Side-chain changes in a nanobody against a Mor transcription activator domain

This site poses a problem of mixed chemistry. Its largely helical surface sets valines and tyrosines beside glutamates and lysines, so a binder must cover nonpolar groups without leaving charges buried and unpaired. The target is a Mor transcription activator domain-containing protein from the Terrabacteria group, possibly one domain of it. All structures and effects on binding here are computed estimates, and none is measured.

Target sequence: MSYIRAIDVLPEELIDKIQNYVDGEYIYIPRKEVNRKAWGEMTKSKEEIAARNMEIYKKYKSGVSITSLSEVYYLSPKSIQKIIAKIKAENK

Starting nanobody: QVQLVESGGGLVQPGGSLRLSCAASGFIFSRYLMNWYRQVPGQGLEWVTSINNKGKTIYADSVKGRFTVSRDNPKSTVSLQMNSLKPEDTGVYYCMAWRLEGYPSYHWGQGTQVTVSS

Folding the sequences together gives this model.
Amino acid sequence: MSYIRAIDVLPEELIDKIQNYVDGEYIYIPRKEVNRKAWGEMTKSKEEIAARNMEIYKKYKSGVSITSLSEVYYLSPKSIQKIIAKIKAENK
Amino acid sequence: QVQLVESGGGLVQPGGSLRLSCAASGFIFSRYLMNWYRQVPGQGLEWVTSINNKGKTIYADSVKGRFTVSRDNPKSTVSLQMNSLKPEDTGVYYCMAWRLEGYPSYHWGQGTQVTVSS
């Protein structure tokens, strides 16, 4: 099994554009030449994940339990605890 | 084209009620956490409530018991019932969608004004 679901790796608006050409099919996306530009795209995704984690932390500070955050975000309680602990450490 | 359009804001007296609505298009609504935020004059952006795609809700302590969030996945809408409104609830209310699984993605609405004043 060597395919990746588009929804796991691509923004929805890009999927919509692709569907104008290929819909309900498997496609191969060739590997880019390795360079610093590919690294920059990964950094953008990491920035979006960091924004999510900050929002989780803010909700925790606003009184939301770790259990409720776990249920809402589909993240384990352990993952929520790690997010909170990391951001608390960075705020020192 | 992603759009979130808030509506239902207005002027209401203290103790009154309003129902806000947010209509979504251009993304798969049932994959998103829906959020309400508010911009209170002289303060930063404040999270109000969230509802995930299966209807699990969380609320800021400041609105618990007074506000109720709900969603209608087939109609791609989220609603905020605001009861027992106070002057401190005055602000611009924003709908925000956050993708729960897969590629991270989020979208903001344009906001709707809520004014609670005598």

Numbering is sequential along each chain, not by an antibody scheme. Target residues are labeled as such, and all others belong to the binder. Each round is built on and compared with the incumbent, the best design so far.

Round 1 introduces E101F in CDR3, predicted to stabilize binding. The glutamate lies against target Y74, and phenylalanine keeps that contact while reaching target V9. An uncharged ring plausibly suits these neighbors better, even though Y103 loses a backbone hydrogen bond to target I7. The variant becomes the incumbent.

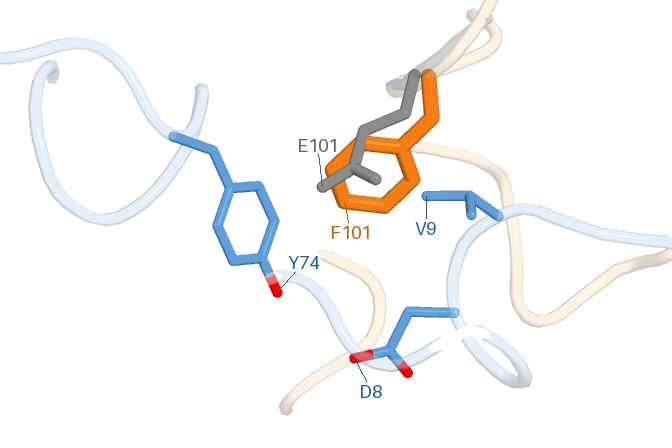
E101F near target V9 and Y74, with the old binder laid onto the new pose, the old side chain gray, the new one orange and target residues blue. These views use one predicted model apiece and draw its polar contacts as dashes; a bond that most other predictions lack is treated as absent in the text.

In round 2, the model estimates that N53D+Y106F diminishes binding. In CDR2, aspartate preserves the asparagine's hydrogen bond and packing with target Y74. In CDR3, F106 gives up the tyrosine's contact with target E48, and W98 leaves target A51. These losses may explain the decline.

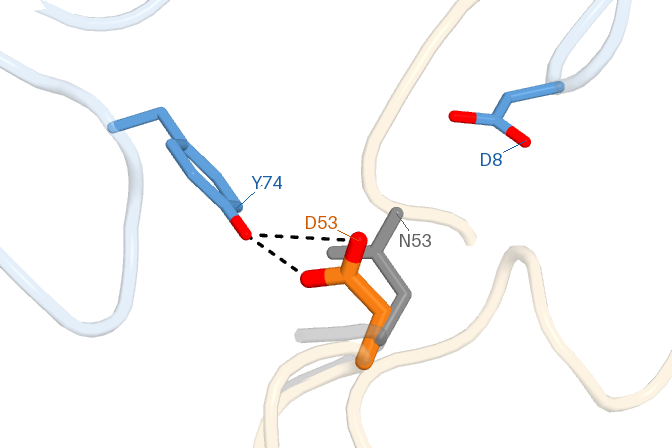
N53D beside target D8 and Y74.

Carrying I58F in round 3, the binder is predicted to be severely impaired. The CDR2 isoleucine fits against target V64, S68 and V72, whereas the variant has no reliable placement. This patch probably demands a particular shape, which a rigid ring does not supply.

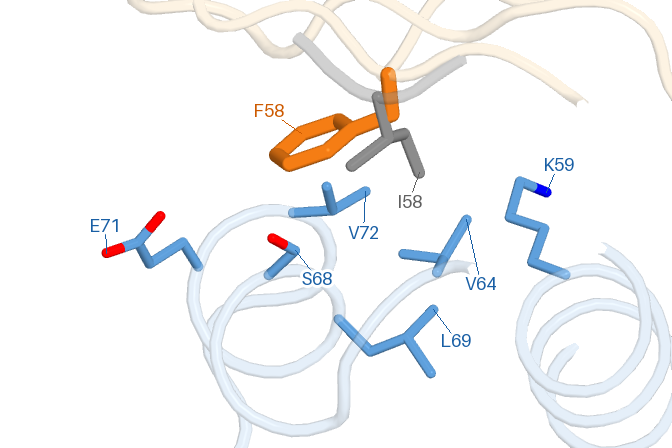
I58F among target V64, S68 and V72.

For R31M+I58S in round 4, the predicted verdict is much worse binding. Methionine replaces a CDR1 arginine that touches target V9 and hydrogen-bonds to the target L10 backbone, while serine removes most of the nonpolar bulk at 58. The model settles on no pose, and either change could be responsible.

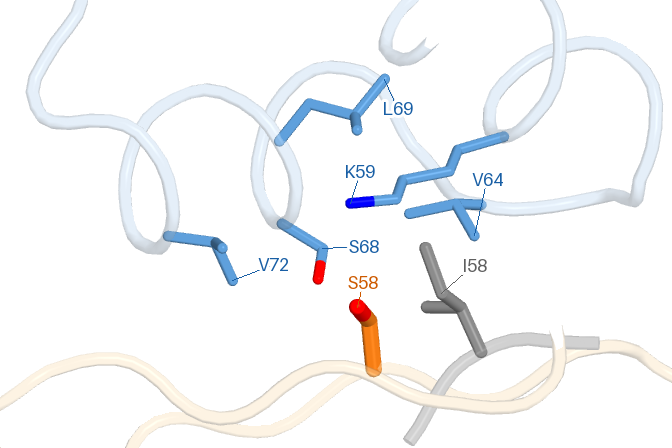
I58S near target V64, S68 and V72.

Round 5 models L33Y+I58M+Y103L, which appears to impair binding greatly. L33 in CDR1 rests on target V72 and Y73, I58 adjoins it on target V72, and Y103 only grazes target S45. No dependable complex emerges, perhaps because two side chains on the same nonpolar patch change shape together.

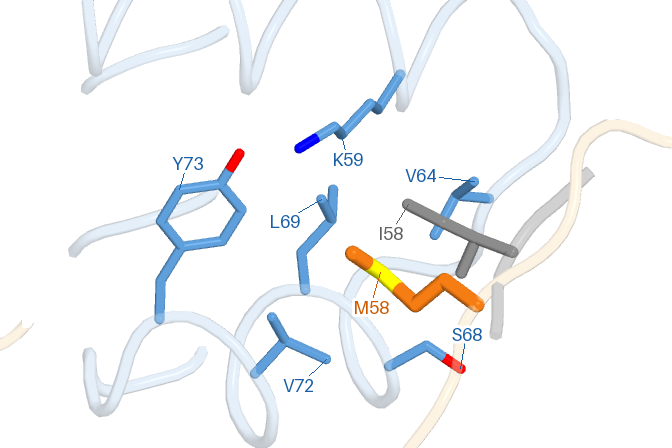
I58M near target V64, V72 and Y73.

Round 6 brings R31L+K56I+W98E, predicted to stabilize binding, and the pose shifts. L31 exchanges the arginine's partners for target Y21 and V22. In CDR2, I56 settles on target E71 and V72, which the lysine only brushes. In CDR3, tryptophan's packing on target A51 and R52 gives way to a glutamate that forms a salt bridge with target K59 and a hydrogen bond with target Y73. These bonds may offset the like charge of nearby target E55. All three changes enter the incumbent, with their separate contributions unknown.

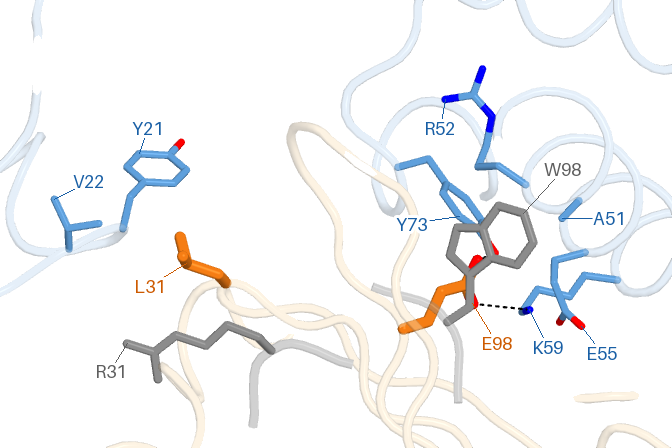
W98E and R31L with target Y21, V22, E55, K59 and Y73.

In round 7, the model estimates that Y103L leaves binding about the same. Tyrosine lies against target K44 and E48, and leucine hardly reaches them, suggesting that this ring contributes little. The incumbent stays.

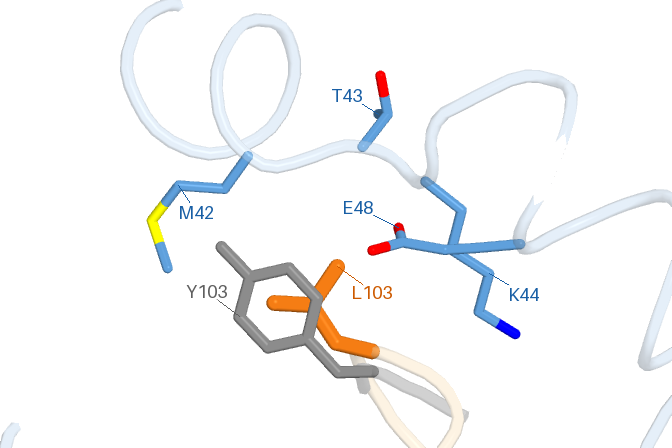
Y103L beside target K44 and E48.

Carrying S30Y+N53D+Y106S in round 8, the binder is essentially unchanged in predicted binding. Y30 in CDR1 forfeits a hydrogen bond to the target Y21 backbone, S106 lets go of target A51 and R52, and D53 still holds target Y74. New contacts from Y103 to target S45 and P104 to target I49 may compensate. The changes are not retained.

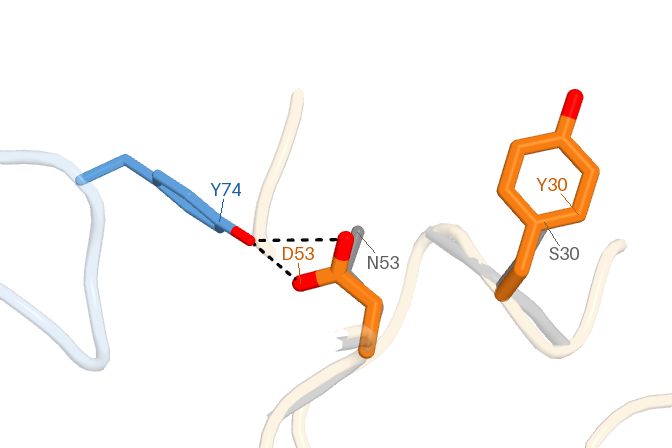
N53D and S30Y with target Y74, the old binder laid onto the new pose.

For L31G+N52D+P104F in round 9, the computed verdict is worse binding. Glycine surrenders most of the leucine's contact with target Y21 and V22. In CDR2, D52 loses the asparagine's hydrogen bonds to the backbone of target E71 and V72, plausibly because a carboxylate cannot donate to carbonyls. F104 extends proline's contact with target E48 to target A51 and R52, yet the combination falls short.

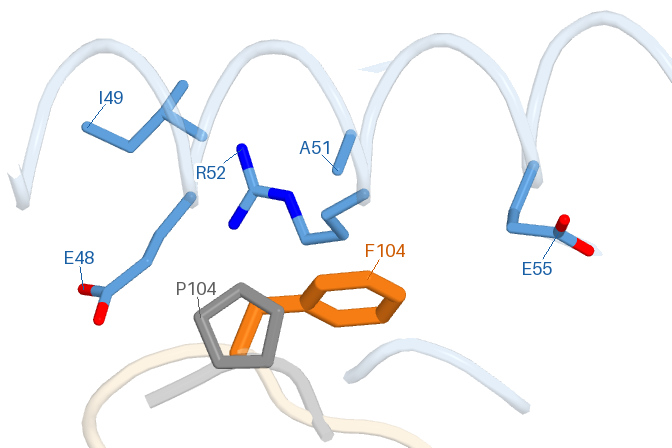
P104F near target E48, A51 and R52.

Round 10 models N35T+G102S+Y103G, which appears to weaken binding sharply. In CDR3, position 102 remains marginal to target K44, and G103 sheds the tyrosine's packing. In CDR1, the shorter T35 loses the hydrogen bond to target K59, and the E98 salt bridge to that lysine also disappears. Leaving this charge without those partners is a likely cost.

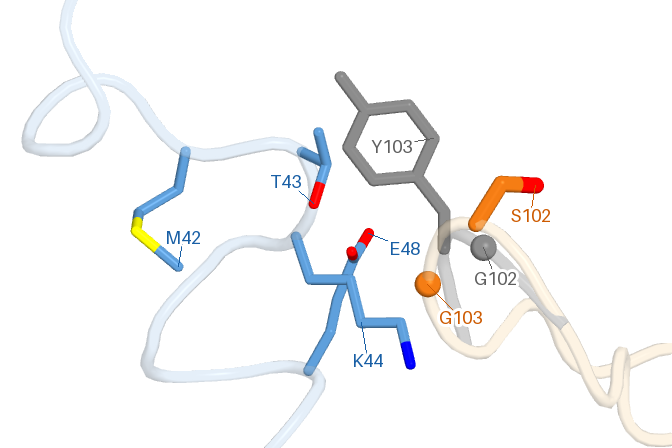
Y103G and G102S near target K44 and E48.

Round 11 introduces S30N+I56S, predicted to be roughly neutral. N30 moves the backbone hydrogen bond from target Y21 to target N20, and S56 trades packing on target V72 for a hydrogen bond to target E71. Both positions seem able to swap one interaction for another, and the incumbent stands.

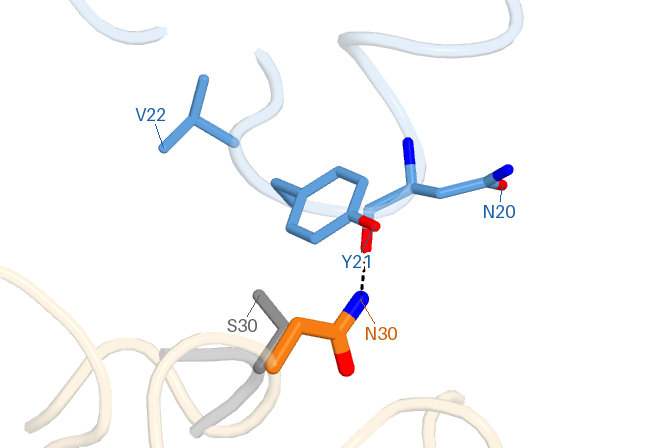
S30N beside target N20 and Y21.

In round 12, the model estimates that L100P+F101L+Y106R greatly diminishes binding. P100 still touches target Y73 and Y74, L101 still touches target Y21 and Y74, and R106 trades target A51 and R52 for a salt bridge with target E55. E98 moves off that glutamate. The contacts do not readily explain so large a drop, although proline may distort CDR3.

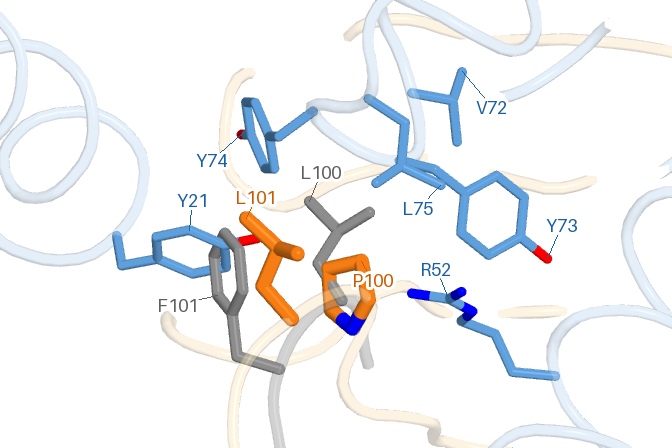
L100P and F101L with target Y21, Y73 and Y74.

Carrying N53D+I56A+E98Q in round 13, the binder is predicted to be strongly impaired. D53 keeps target Y74, while A56 loses target V72. The neutral Q98 has neither the salt bridge to target K59 nor the hydrogen bond to target Y73. Since similar changes at 53 and 56 are tolerated in rounds 8 and 11, the missing carboxylate is the leading suspect.

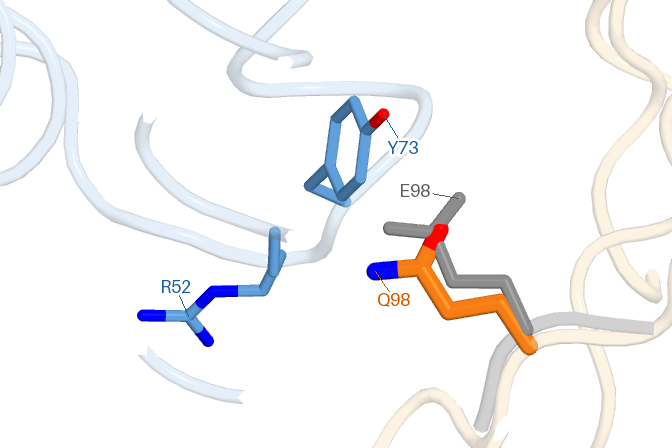
E98Q near target R52 and Y73, the old binder laid onto the new pose.

For L31G+S50R+N52S in round 14, the predicted verdict is far worse binding, with no trustworthy pose. The changes remove the leucine on target Y21 and V22 and the amide that bonds to the backbone of target E71 and V72. They also put arginine at a CDR2 position bordering target K59, where crowding and repulsion are both possible.

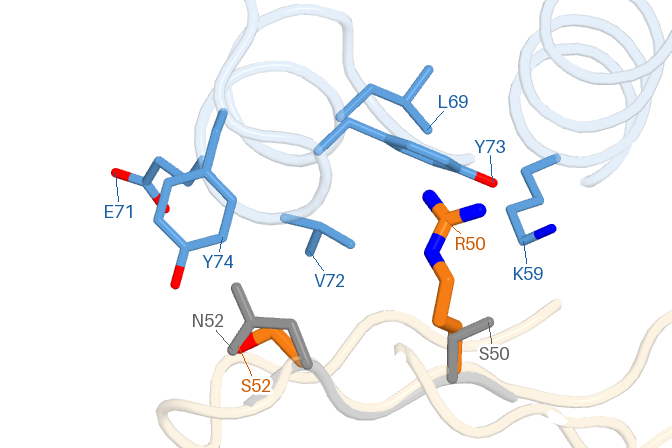
N52S and S50R near target K59, E71 and V72, the variant laid onto the earlier design's pose.

Round 15 models N53D+Y106F, which appears to enhance binding. D53 maintains its bond to target Y74. F106 loses the hydroxyl's bond to the target R52 backbone but lies against target A51 and R52, while P104 gains target I49 and R52. The same pair fares worse in round 2, where F106 finds no steady partner, so its value probably depends on the pose adopted in round 6. Both changes join the incumbent.

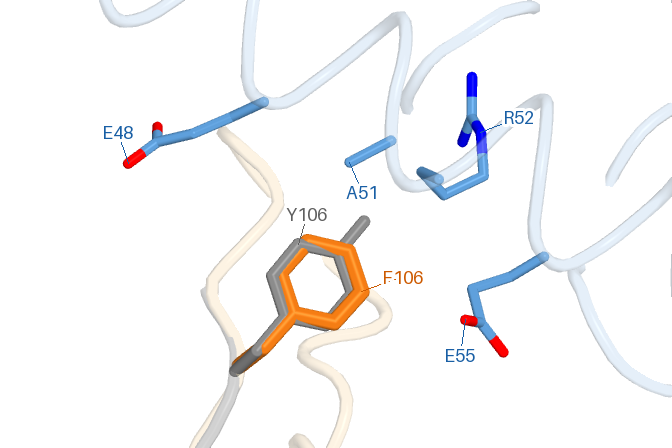
Y106F near target A51 and R52, the old binder laid onto the new pose.

Round 16 brings N52W+F101S+Y103H, predicted to destabilize binding severely. The pose shifts, and W52 abandons the backbone of target E71 and V72 for target Y74, which D53 releases. S101 loses the ring's packing on target V22 and Y74, and H103 bonds to target E48 instead of target K37. Disruption around target Y74 seems the likeliest cause.

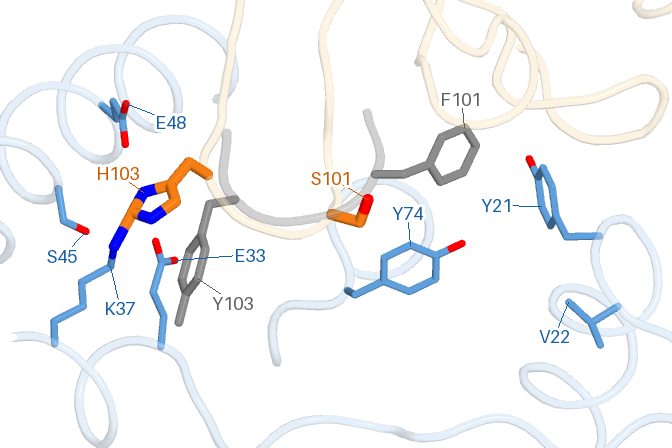
Y103H and F101S with target V22, K37, E48 and Y74.

In round 17, the model estimates that S50N+I58T diminishes binding. Position 50 remains in only faint contact. Of the isoleucine's partners, target K59, V64 and V72, threonine keeps just the middle one, and the pose shifts. Branching alone is apparently insufficient without isoleucine's nonpolar reach.

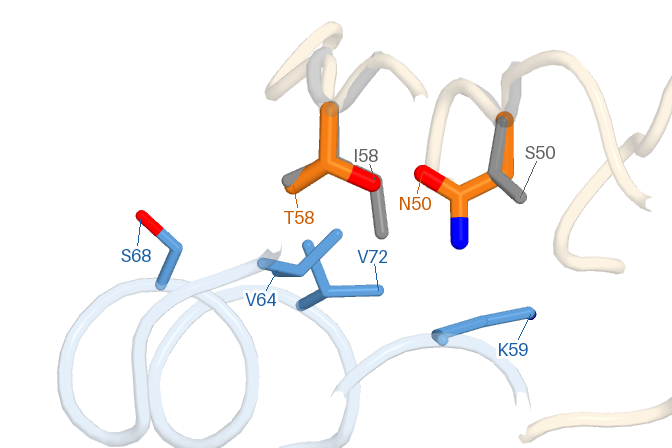
I58T and S50N near target K59, V64 and V72, the old binder laid onto the new pose.

Carrying D53E+L100Q+F106I in round 18, the binder is heavily impaired in predicted binding. E53 keeps its bond to target Y74 and adds contact with target Y21. Q100 exchanges packing on target Y73 and Y74 for a hydrogen bond to the target V72 backbone, and I106 loses target A51 and R52. The new bond seems a poor substitute for the lost nonpolar cover.

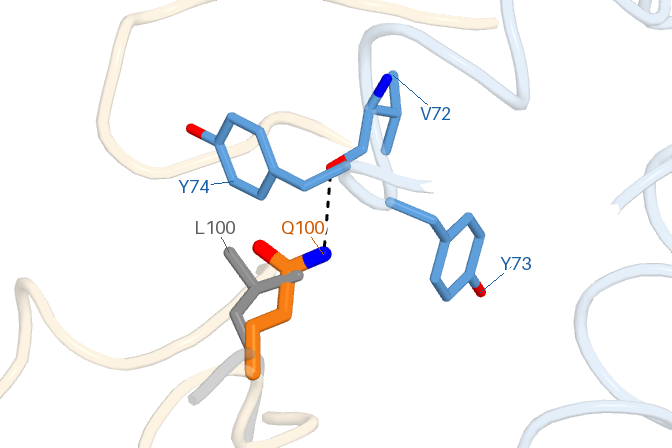
L100Q near target V72, Y73 and Y74, the old binder laid onto the new pose.

For I56F in round 19, the computed verdict is steady binding. The ring extends the isoleucine's contact with target V72 to target S68 and E71, while L100 slips off target Y74. The extra contact brings no evident benefit, and the incumbent remains.

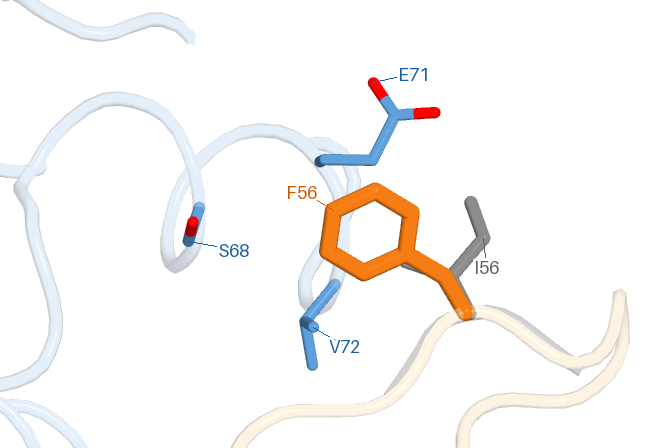
I56F beside target S68, E71 and V72.

The best design is that of round 15, carrying R31L+N53D+K56I+W98E+E101F+Y106F. It has a confidently modeled interface and is predicted to bind far better than the start.

Final nanobody: QVQLVESGGGLVQPGGSLRLSCAASGFIFSLYLMNWYRQVPGQGLEWVTSINDKGITIYADSVKGRFTVSRDNPKSTVSLQMNSLKPEDTGVYYCMAERLFGYPSFHWGQGTQVTVSS

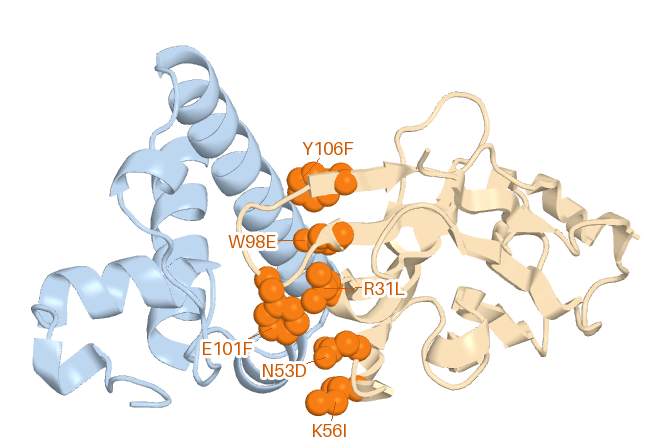
The final complex, with the target pale blue, the binder pale orange and side chains that differ from the start as orange spheres.

The predictions favor fitted nonpolar cover over target V64, V72, Y73 and Y74, supplied by L33, I58, L100 and F101. The evidence is most direct for isoleucine at 58 and phenylalanine at 101, which are probed by single changes. Among polar groups, they favor N35 and E98 around target K59, a hydrogen-bond donor at 52 for the backbone of target E71 and V72, and aspartate or asparagine at 53 for target Y74. Framework W47 on target K59, S62 and V64, and Y37 bonded to target E55, also form part of the interface but are untested.

Positions 30, 56 and 103 appear more permissive, and phenylalanine at 106 is favored only where it reaches target A51 and R52. The predictions argue against reshaping 58, replacing N52, neutralizing E98, stripping partners from target K59, and placing proline at 100 or polar groups at 100 and 101, although most of these cautions rest on combined changes.